# Substitutions in a nanobody against CheY

A phenylalanine on a helix of CheY, the bacterial chemotaxis protein, lies at the centre of the site this nanobody faces. Every structure and outcome here is a computed view of the interface, and none is a laboratory measurement.

Target sequence: MARILIVDDAKFMRMLLTDIINKSDHEVAGEAENGRDAVQLYSQIKPDLVTMDITMPDMGGVEAVREIKQEFPDCKIIMCSAMGQQKMVVKAIEAGAKDFIVKPFDETRVIDTINRVIN

Starting nanobody: EVQLVESGGGLVQPGGSLTLSCAASGSNFSNMIMAWYRQAPGKKRELVAGITSNNLKRYMDSVKGRFTISRDNAKNSVYLQMNSLRAEDTAVYYCAAGYDDSSGSDFQYWGQGTLVTVSS

The predicted pose of the binder on its target:
């Protein structure tokens, strides 16, 4: 059972992830619309796991991973990517992200990926 | 590049049904997220239902069990089946489309709307 921070600038995507997570034993502990807010909110709520979109205005997902990892070396971050963002996914893993999920979301794969990363 | 045209609106009594259709023109319909929004007089535009390119669906709470969103990629169309209509469902309904990987807003393309009036 994990407390999850959802980070995505698209409201519809956050609603979809929330619906998926609510079908599991996990819970949504917070939402952020960009990398900068995600870094701040991480320190406030200290989630067990973050789902982090790659492309966002202001601070993107890769930079957010770096900043969170610097302050919280044990952070667990899953990237959310679209098809064709493989280079950015590699950069995020190099920055400290643990895994990734590809859009469009598949409920089983999202939950399975969360379970692998938190265990 | 994507143009959306809604149809199927009209006057219906409470408890009645309507089917809204949205025809899309454009090369990438099968890869798009599609949604229906509505705007009642004096209110903000709100999401009614959305459907991903792989048929994952989301409904606002007040329409769950009454409305069904669906898509037909072969016809480049999205539908909203509205059952058990209520007066509060009266609004202009808009078809919206966007890509999964866009930054910023969820939906970049909008139709002109179709009016649904639920009144006795």
């Amino acid at each position: 059972m994990a407390r999850i921070l959802i980070v995505d600038d698209a409201k519809f995507m956050r609603m979809l992830l929330t619906d998926i997570i609510n079908k599991s034993d996990h819970e949504v502990a917070g939402e952020a619309e960009n990398g900068r807010d995600a870094v701040q909110l991480y320190s406030q709520i200290k989630p067990d796991l973050v789902t982090m979109d790659i492309t966002m205005p202001d601070m993107g997902g890769v930079e957010a991973v770096r900043e969170i990892k610097q302050e919280f070396p044990d952070c667990k971050i899953i990237m959310c990517s679209a098809m064709g963002q493989q280079k950015m996914v590699v950069k995020a893993i190099e920055a400290g992200a643990k895994d990734f999920i590809v859009k469009p979301f598949d409920e089983t794969r999202v939950i399975d990926t969360i379970n692998r990363v938190i265990n | 590049e994507v143009q959306l045209v809604e149809s199927g609106g009209g006057l219906v009594q409470p408890g009645g049904s309507l089917t809204l259709s949205c025809a899309a023109s454009g090369s990438n319909f099968s890869n798009m997220i599609m949604a229906w929004y509505r705007q009642a007089p004096g209110k903000k535009r709100e999401l009614v239902a959305g459907i991903t390119s792989n048929n994952l669906k989301r409904y606002m709470d007040s329409v769950k069990g009454r409305f069904t969103i669906s898509r037909d990629n072969a016809k480049n169309s999205v539908y909203l089946q509205m059952n058990s209509l209520r007066a509060e469902d009266t609004a202009v309904y808009y078809c919206a489309a966007g890509y999964d990987d866009s930054s910023g807003s969820d939906f970049q393309y909008w139709g002109q709307g179709t009016l649904v009036t639920v009144s006795s």

That phenylalanine, target Phe12, meets binder Ile33 in CDR1, Leu47 in the framework, and Asp106 and Phe107 in CDR3. All substitutions are in the binder. Each variant is made from and compared with the reference, the best design so far, which is initially the starting nanobody.

1. Does changing Gly104 to Tyr and Asp106 to Tyr in CDR3 sacrifice binding strength? Result: Yes, predicted strength drops. In the reference, the Gly104 backbone hydrogen-bonds to target Asp9, and Asp106 to the backbone of target Lys11 and Phe12. The variant has no reliable pose, so crowding by the rings is only a possible explanation.

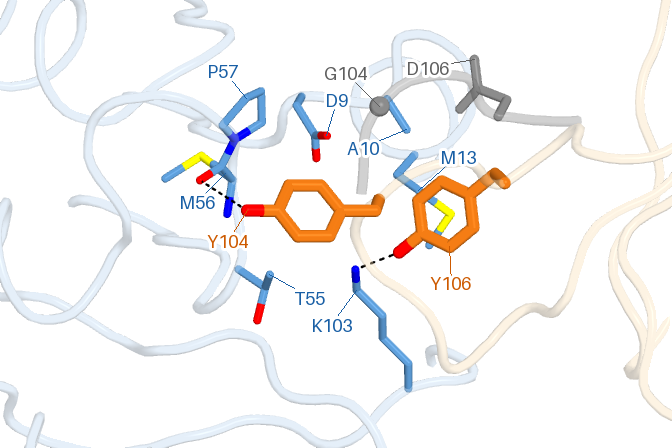
Gly104 to Tyr and Asp106 to Tyr near target Asp9, Ala10 and Met13, with old side chains gray, new ones orange and target residues blue. The close-ups each come from a single predicted structure, whose polar contacts are dashed; the text counts only contacts that most of the models share.

2. Do Thr52 to Tyr and Asn54 to Val in CDR2 damage the interface? Result: Yes, binding is expected to suffer. Thr52 only grazes target Phe12 and Leu16, while Asn54 rests on target Pro104 and hydrogen-bonds to the Phe105 backbone. Valine's side chain cannot make that bond, though the new contacts are uncertain.

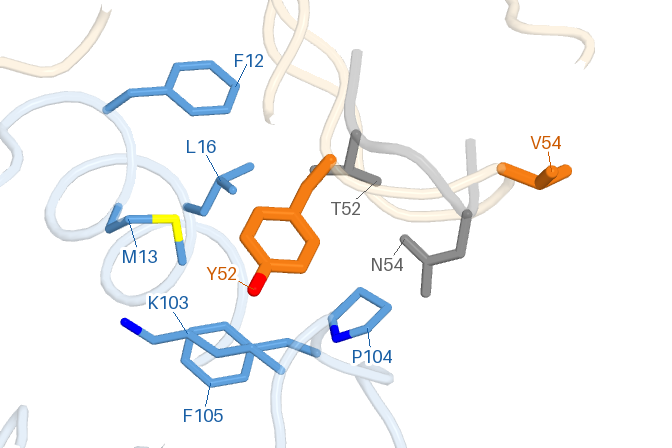
Thr52 to Tyr and Asn54 to Val near target Phe12, Leu16, Pro104 and Phe105.

3. What happens when CDR3 carries Asp101 to Ile and Gly104 to Asn? Result: Predicted binding deteriorates, and no dependable pose emerges. Asp101 merely brushes target Ala82, so it has little direct contact to lose. Glycine may allow a backbone shape that suits target Asp9, but either substitution could be responsible.

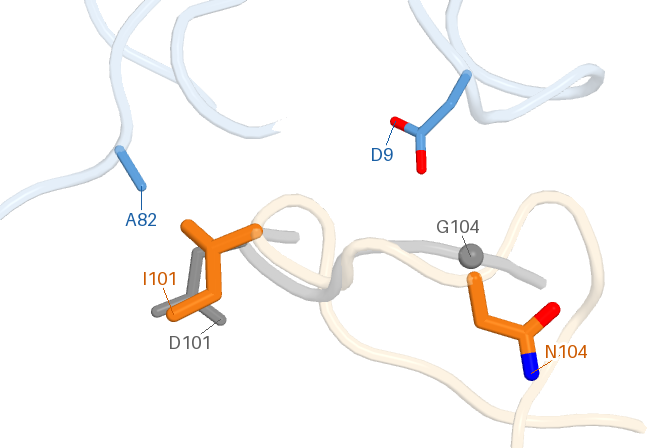
Asp101 to Ile and Gly104 to Asn beside target Asp9 and Ala82.

4. Would Asp101 to Met with Gly104 to Arg help or hurt? Result: Hurt, according to the prediction. Arginine could in principle pair with target Asp9, but the variant cannot be placed well enough to show such a bridge.

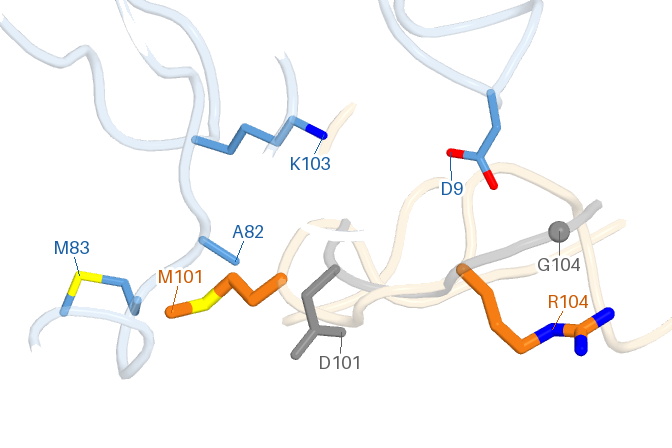
Asp101 to Met and Gly104 to Arg, overlaid on the reference pose, near target Asp9, Ala82 and Met83.

5. Does a variant with Asn54 to Leu and Asp106 to Phe at least match the reference? Result: No, it is predicted to fall short. Both original side chains hydrogen-bond to the target backbone, which neither hydrophobic replacement can do. That loss is a plausible cause, although the new geometry is unresolved.

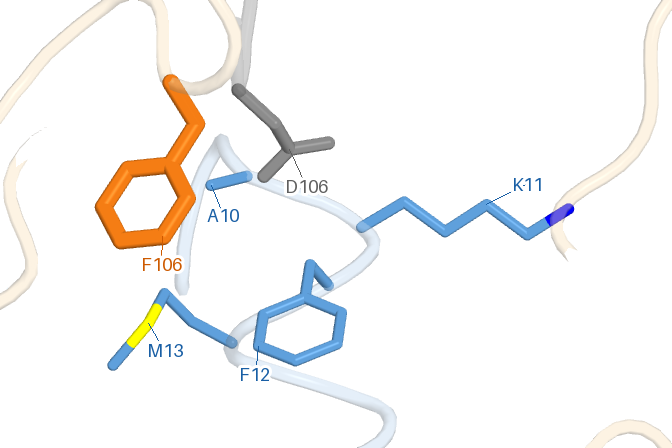
Asp106 to Phe beside target Ala10, Lys11, Phe12 and Met13.

6. Good or bad for binding: Asn54 to Tyr with Phe107 to Met? Result: Bad, as modelled. The variant gives up both the amide that bonds to target Phe105 and an aromatic ring against target Phe12. Without a trustworthy pose, what the replacements touch is unknown.

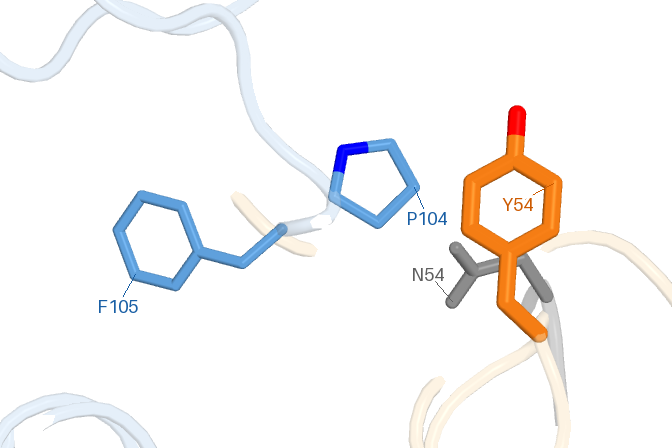
Asn54 to Tyr beside target Pro104 and Phe105.

7. Does changing Gly50 to Ile and Arg58 to Trp in CDR2 cost binding strength? Result: Yes, computed strength falls. Gly50 lightly touches target Phe12, while Arg58 lies against target Met15 and forms a salt bridge with Asp19. The added bulk may crowd this helix, but the variant's placement is uncertain.

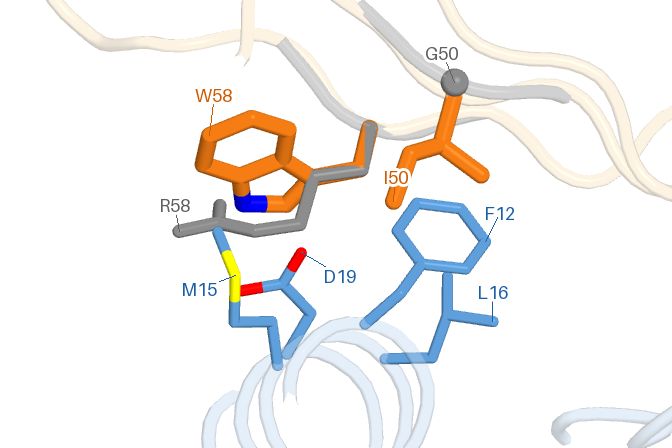
Gly50 to Ile and Arg58 to Trp, overlaid on the reference pose, near target Phe12, Met15 and Asp19.

8. Do Ser53 to Gly and Asp106 to Gly harm the interface? Result: Yes, predicted binding suffers, with no settled pose. Ser53 in CDR2 only skims target Pro104, whereas Asp106 nestles against target Ala10, Lys11 and Phe12. A carboxylate suits the exposed backbone amides at the start of a helix, which may explain why variants with glycine or rings here all lose ground.

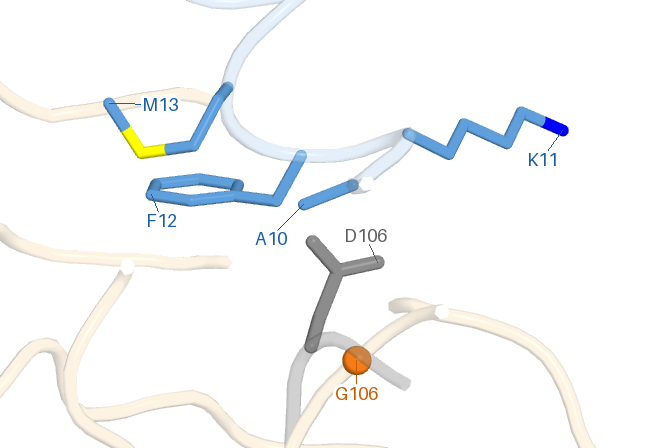
Asp106 to Gly beside target Ala10, Lys11, Phe12 and Met13.

9. What happens when the binder carries Leu56 to Lys and Gly104 to Ala? Result: Binding is predicted to weaken. Leu56 in CDR2 leans on target Leu16 and Glu107. Lysine might suit the glutamate but is a poorer partner for leucine, and even alanine may constrain CDR3. No reliable structure distinguishes these possibilities.

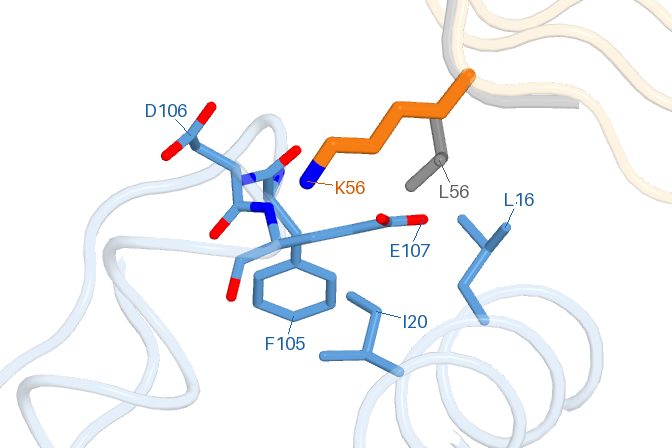
Leu56 to Lys, overlaid on the reference pose, near target Leu16, Ile20 and Glu107.

10. Would Asp100 to Tyr with Ser105 to Val in CDR3 help or hurt? Result: Help, in the prediction, and both pass into the new reference. Asp100 scarcely reaches target Met13, Lys103 and Pro104, whereas tyrosine packs against them, plausibly because its ring suits their nonpolar surfaces. Binder Arg58 also gains contact with target Phe12. Neither Ser105 nor Val105 touches the target steadily, but valine could contribute indirectly.

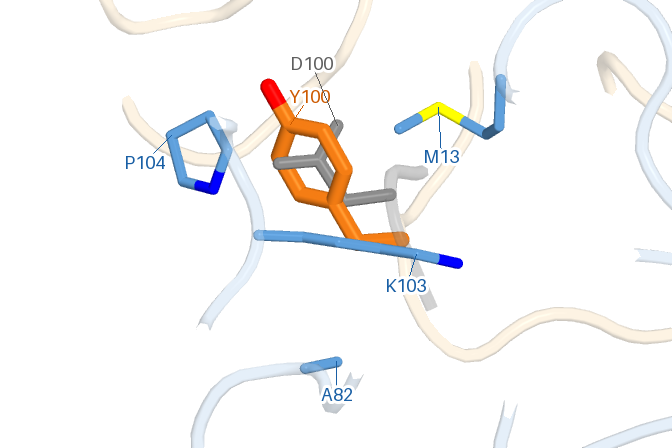
Asp100 to Tyr among target Met13, Ala82, Lys103 and Pro104.

11. Does a variant with Tyr100 to Glu and Gly104 to Ile measure up to this reference? Result: No, it is predicted to fall far short and has no clear pose. Glutamate might attract target Lys103, but it removes the ring covering target Met13 and Pro104. Isoleucine may also strain the loop beside target Asp9.

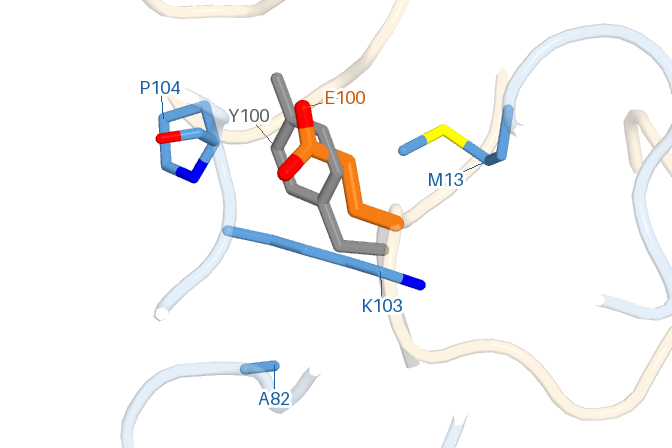
Tyr100 to Glu among target Met13, Ala82, Lys103 and Pro104.

12. Good or bad for binding: Arg58 to Tyr with Asp101 to Tyr? Result: Bad, by a large predicted margin. Tyr58 keeps contact with target Phe12 and Met15 but loses both the packing and the salt bridge with Asp19. Tyr101 settles against target Ala82, and binder Ile33 regains contact with target Met13. These mixed changes do not readily explain so large a drop.

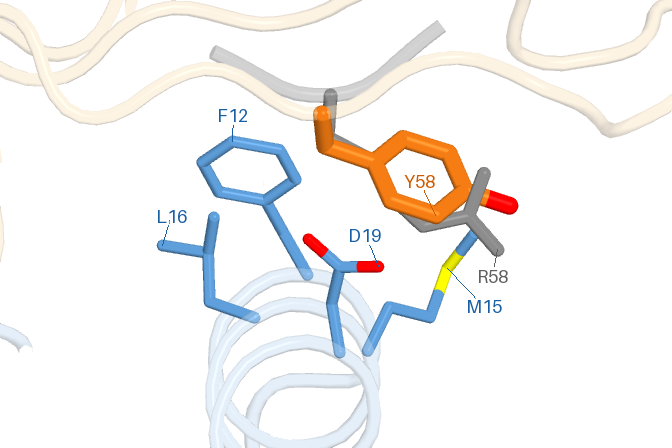
Arg58 to Tyr beside target Phe12, Met15, Leu16 and Asp19.

13. Does changing Asp101 to Ser and Gly104 to Ser sacrifice strength? Result: Yes, modelled binding weakens. Ser104 preserves the backbone bond to target Asp9, but Ser101 loses the aspartate's faint contacts with target Thr55, Ala82 and Gln85. Elsewhere, binder Thr52 gains packing with target Leu16 while Arg58 loses it with target Phe12, suggesting that CDR3 changes can reach across the interface.

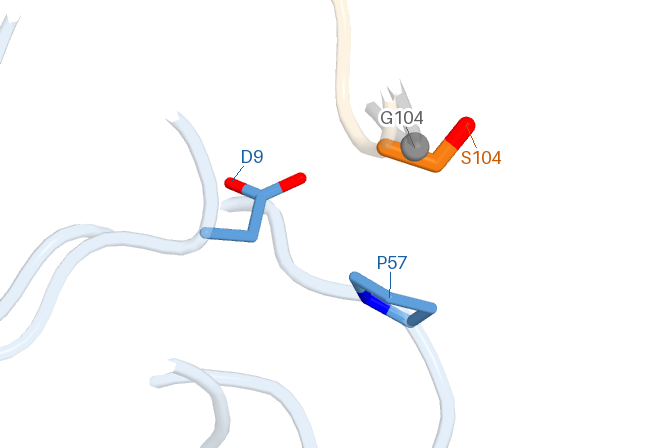
Gly104 to Ser beside target Asp9 and Pro57.

14. Do Thr52 to Phe and Tyr100 to Gln damage the interface? Result: Yes, binding is expected to suffer greatly. Glutamine lacks the broad ring that lies on target Met13, Lys103 and Pro104, and phenylalanine may be too large beside target Phe12 and Leu16. The pose is too uncertain to confirm either idea.

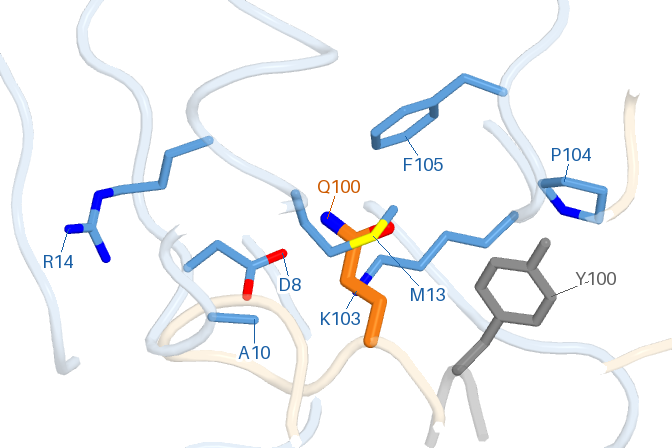
Tyr100 to Gln, overlaid on the reference pose, near target Met13, Lys103 and Pro104.

15. What happens when the binder carries Leu56 to Ile and Ser103 to Leu? Result: Predicted binding deteriorates. In CDR3, Leu103 presses against target Thr55, Met56 and Pro57, which serine only grazes. However, binder Leu56 fits against target Leu16, Ile20 and Glu107, whereas isoleucine just brushes target Leu16 and Phe105. Branching nearer the backbone may cost more than Leu103 adds.

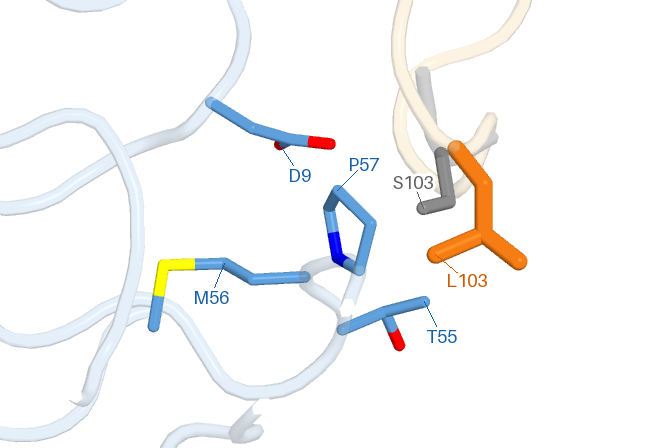
Ser103 to Leu beside target Asp9, Thr55, Met56 and Pro57.

16. Would Arg58 to Leu with Gly98 to Arg help or hurt? Result: Help, by a large predicted margin, and both are kept. Leu58 gives up the salt bridge but lies along target Phe12, Met15, Leu16 and Asp19, a largely hydrophobic helix face that plausibly suits it. Arg98 in CDR3 reaches target Met13, where glycine has no lasting contact. Binder Ile33, Thr52 and Asp106 also gain packing with target Met13, Leu16 and Phe12, respectively. Neither substitution is tested alone, so the credit belongs to the pair.

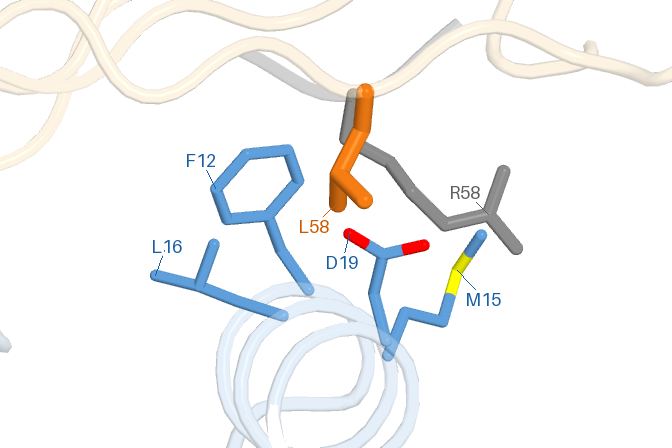
Arg58 to Leu beside target Phe12, Met15, Leu16 and Asp19.

The best design overall is variant 16, which carries Arg58 to Leu, Gly98 to Arg, Asp100 to Tyr and Ser105 to Val. It has a confidently modelled interface and is predicted to bind far better than the starting nanobody.

Final sequence: EVQLVESGGGLVQPGGSLTLSCAASGSNFSNMIMAWYRQAPGKKRELVAGITSNNLKLYMDSVKGRFTISRDNAKNSVYLQMNSLRAEDTAVYYCAARYYDSSGVDFQYWGQGTLVTVSS

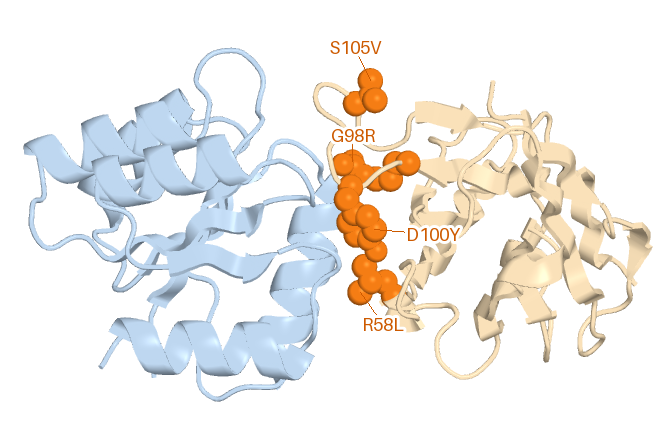
The final complex, with CheY pale blue, the nanobody pale orange and side chains that differ from the start as orange spheres.

The predictions favor a binder that covers target Phe12, Met13, Met15 and Leu16 with well-fitted nonpolar surface. Binder Ile33, Leu47, Leu56, Leu58 and Phe107 supply it, along with the long side chain of Arg98 and an aromatic Tyr100 that extends to target Lys103 and Pro104. A salt bridge to target Asp19 appears dispensable. The predictions also favor keeping the binder's hydrogen-bonding anchors: the amide of Asn54, the carboxylate of Asp106 and the flexible backbone of Gly104. Because substitutions come in pairs, warnings about single positions are tentative, but the variants that fare worse replace those anchors, alter binder Leu56 or Asp101, remove the Tyr100 ring, or put aromatic side chains at binder positions 52 or 58.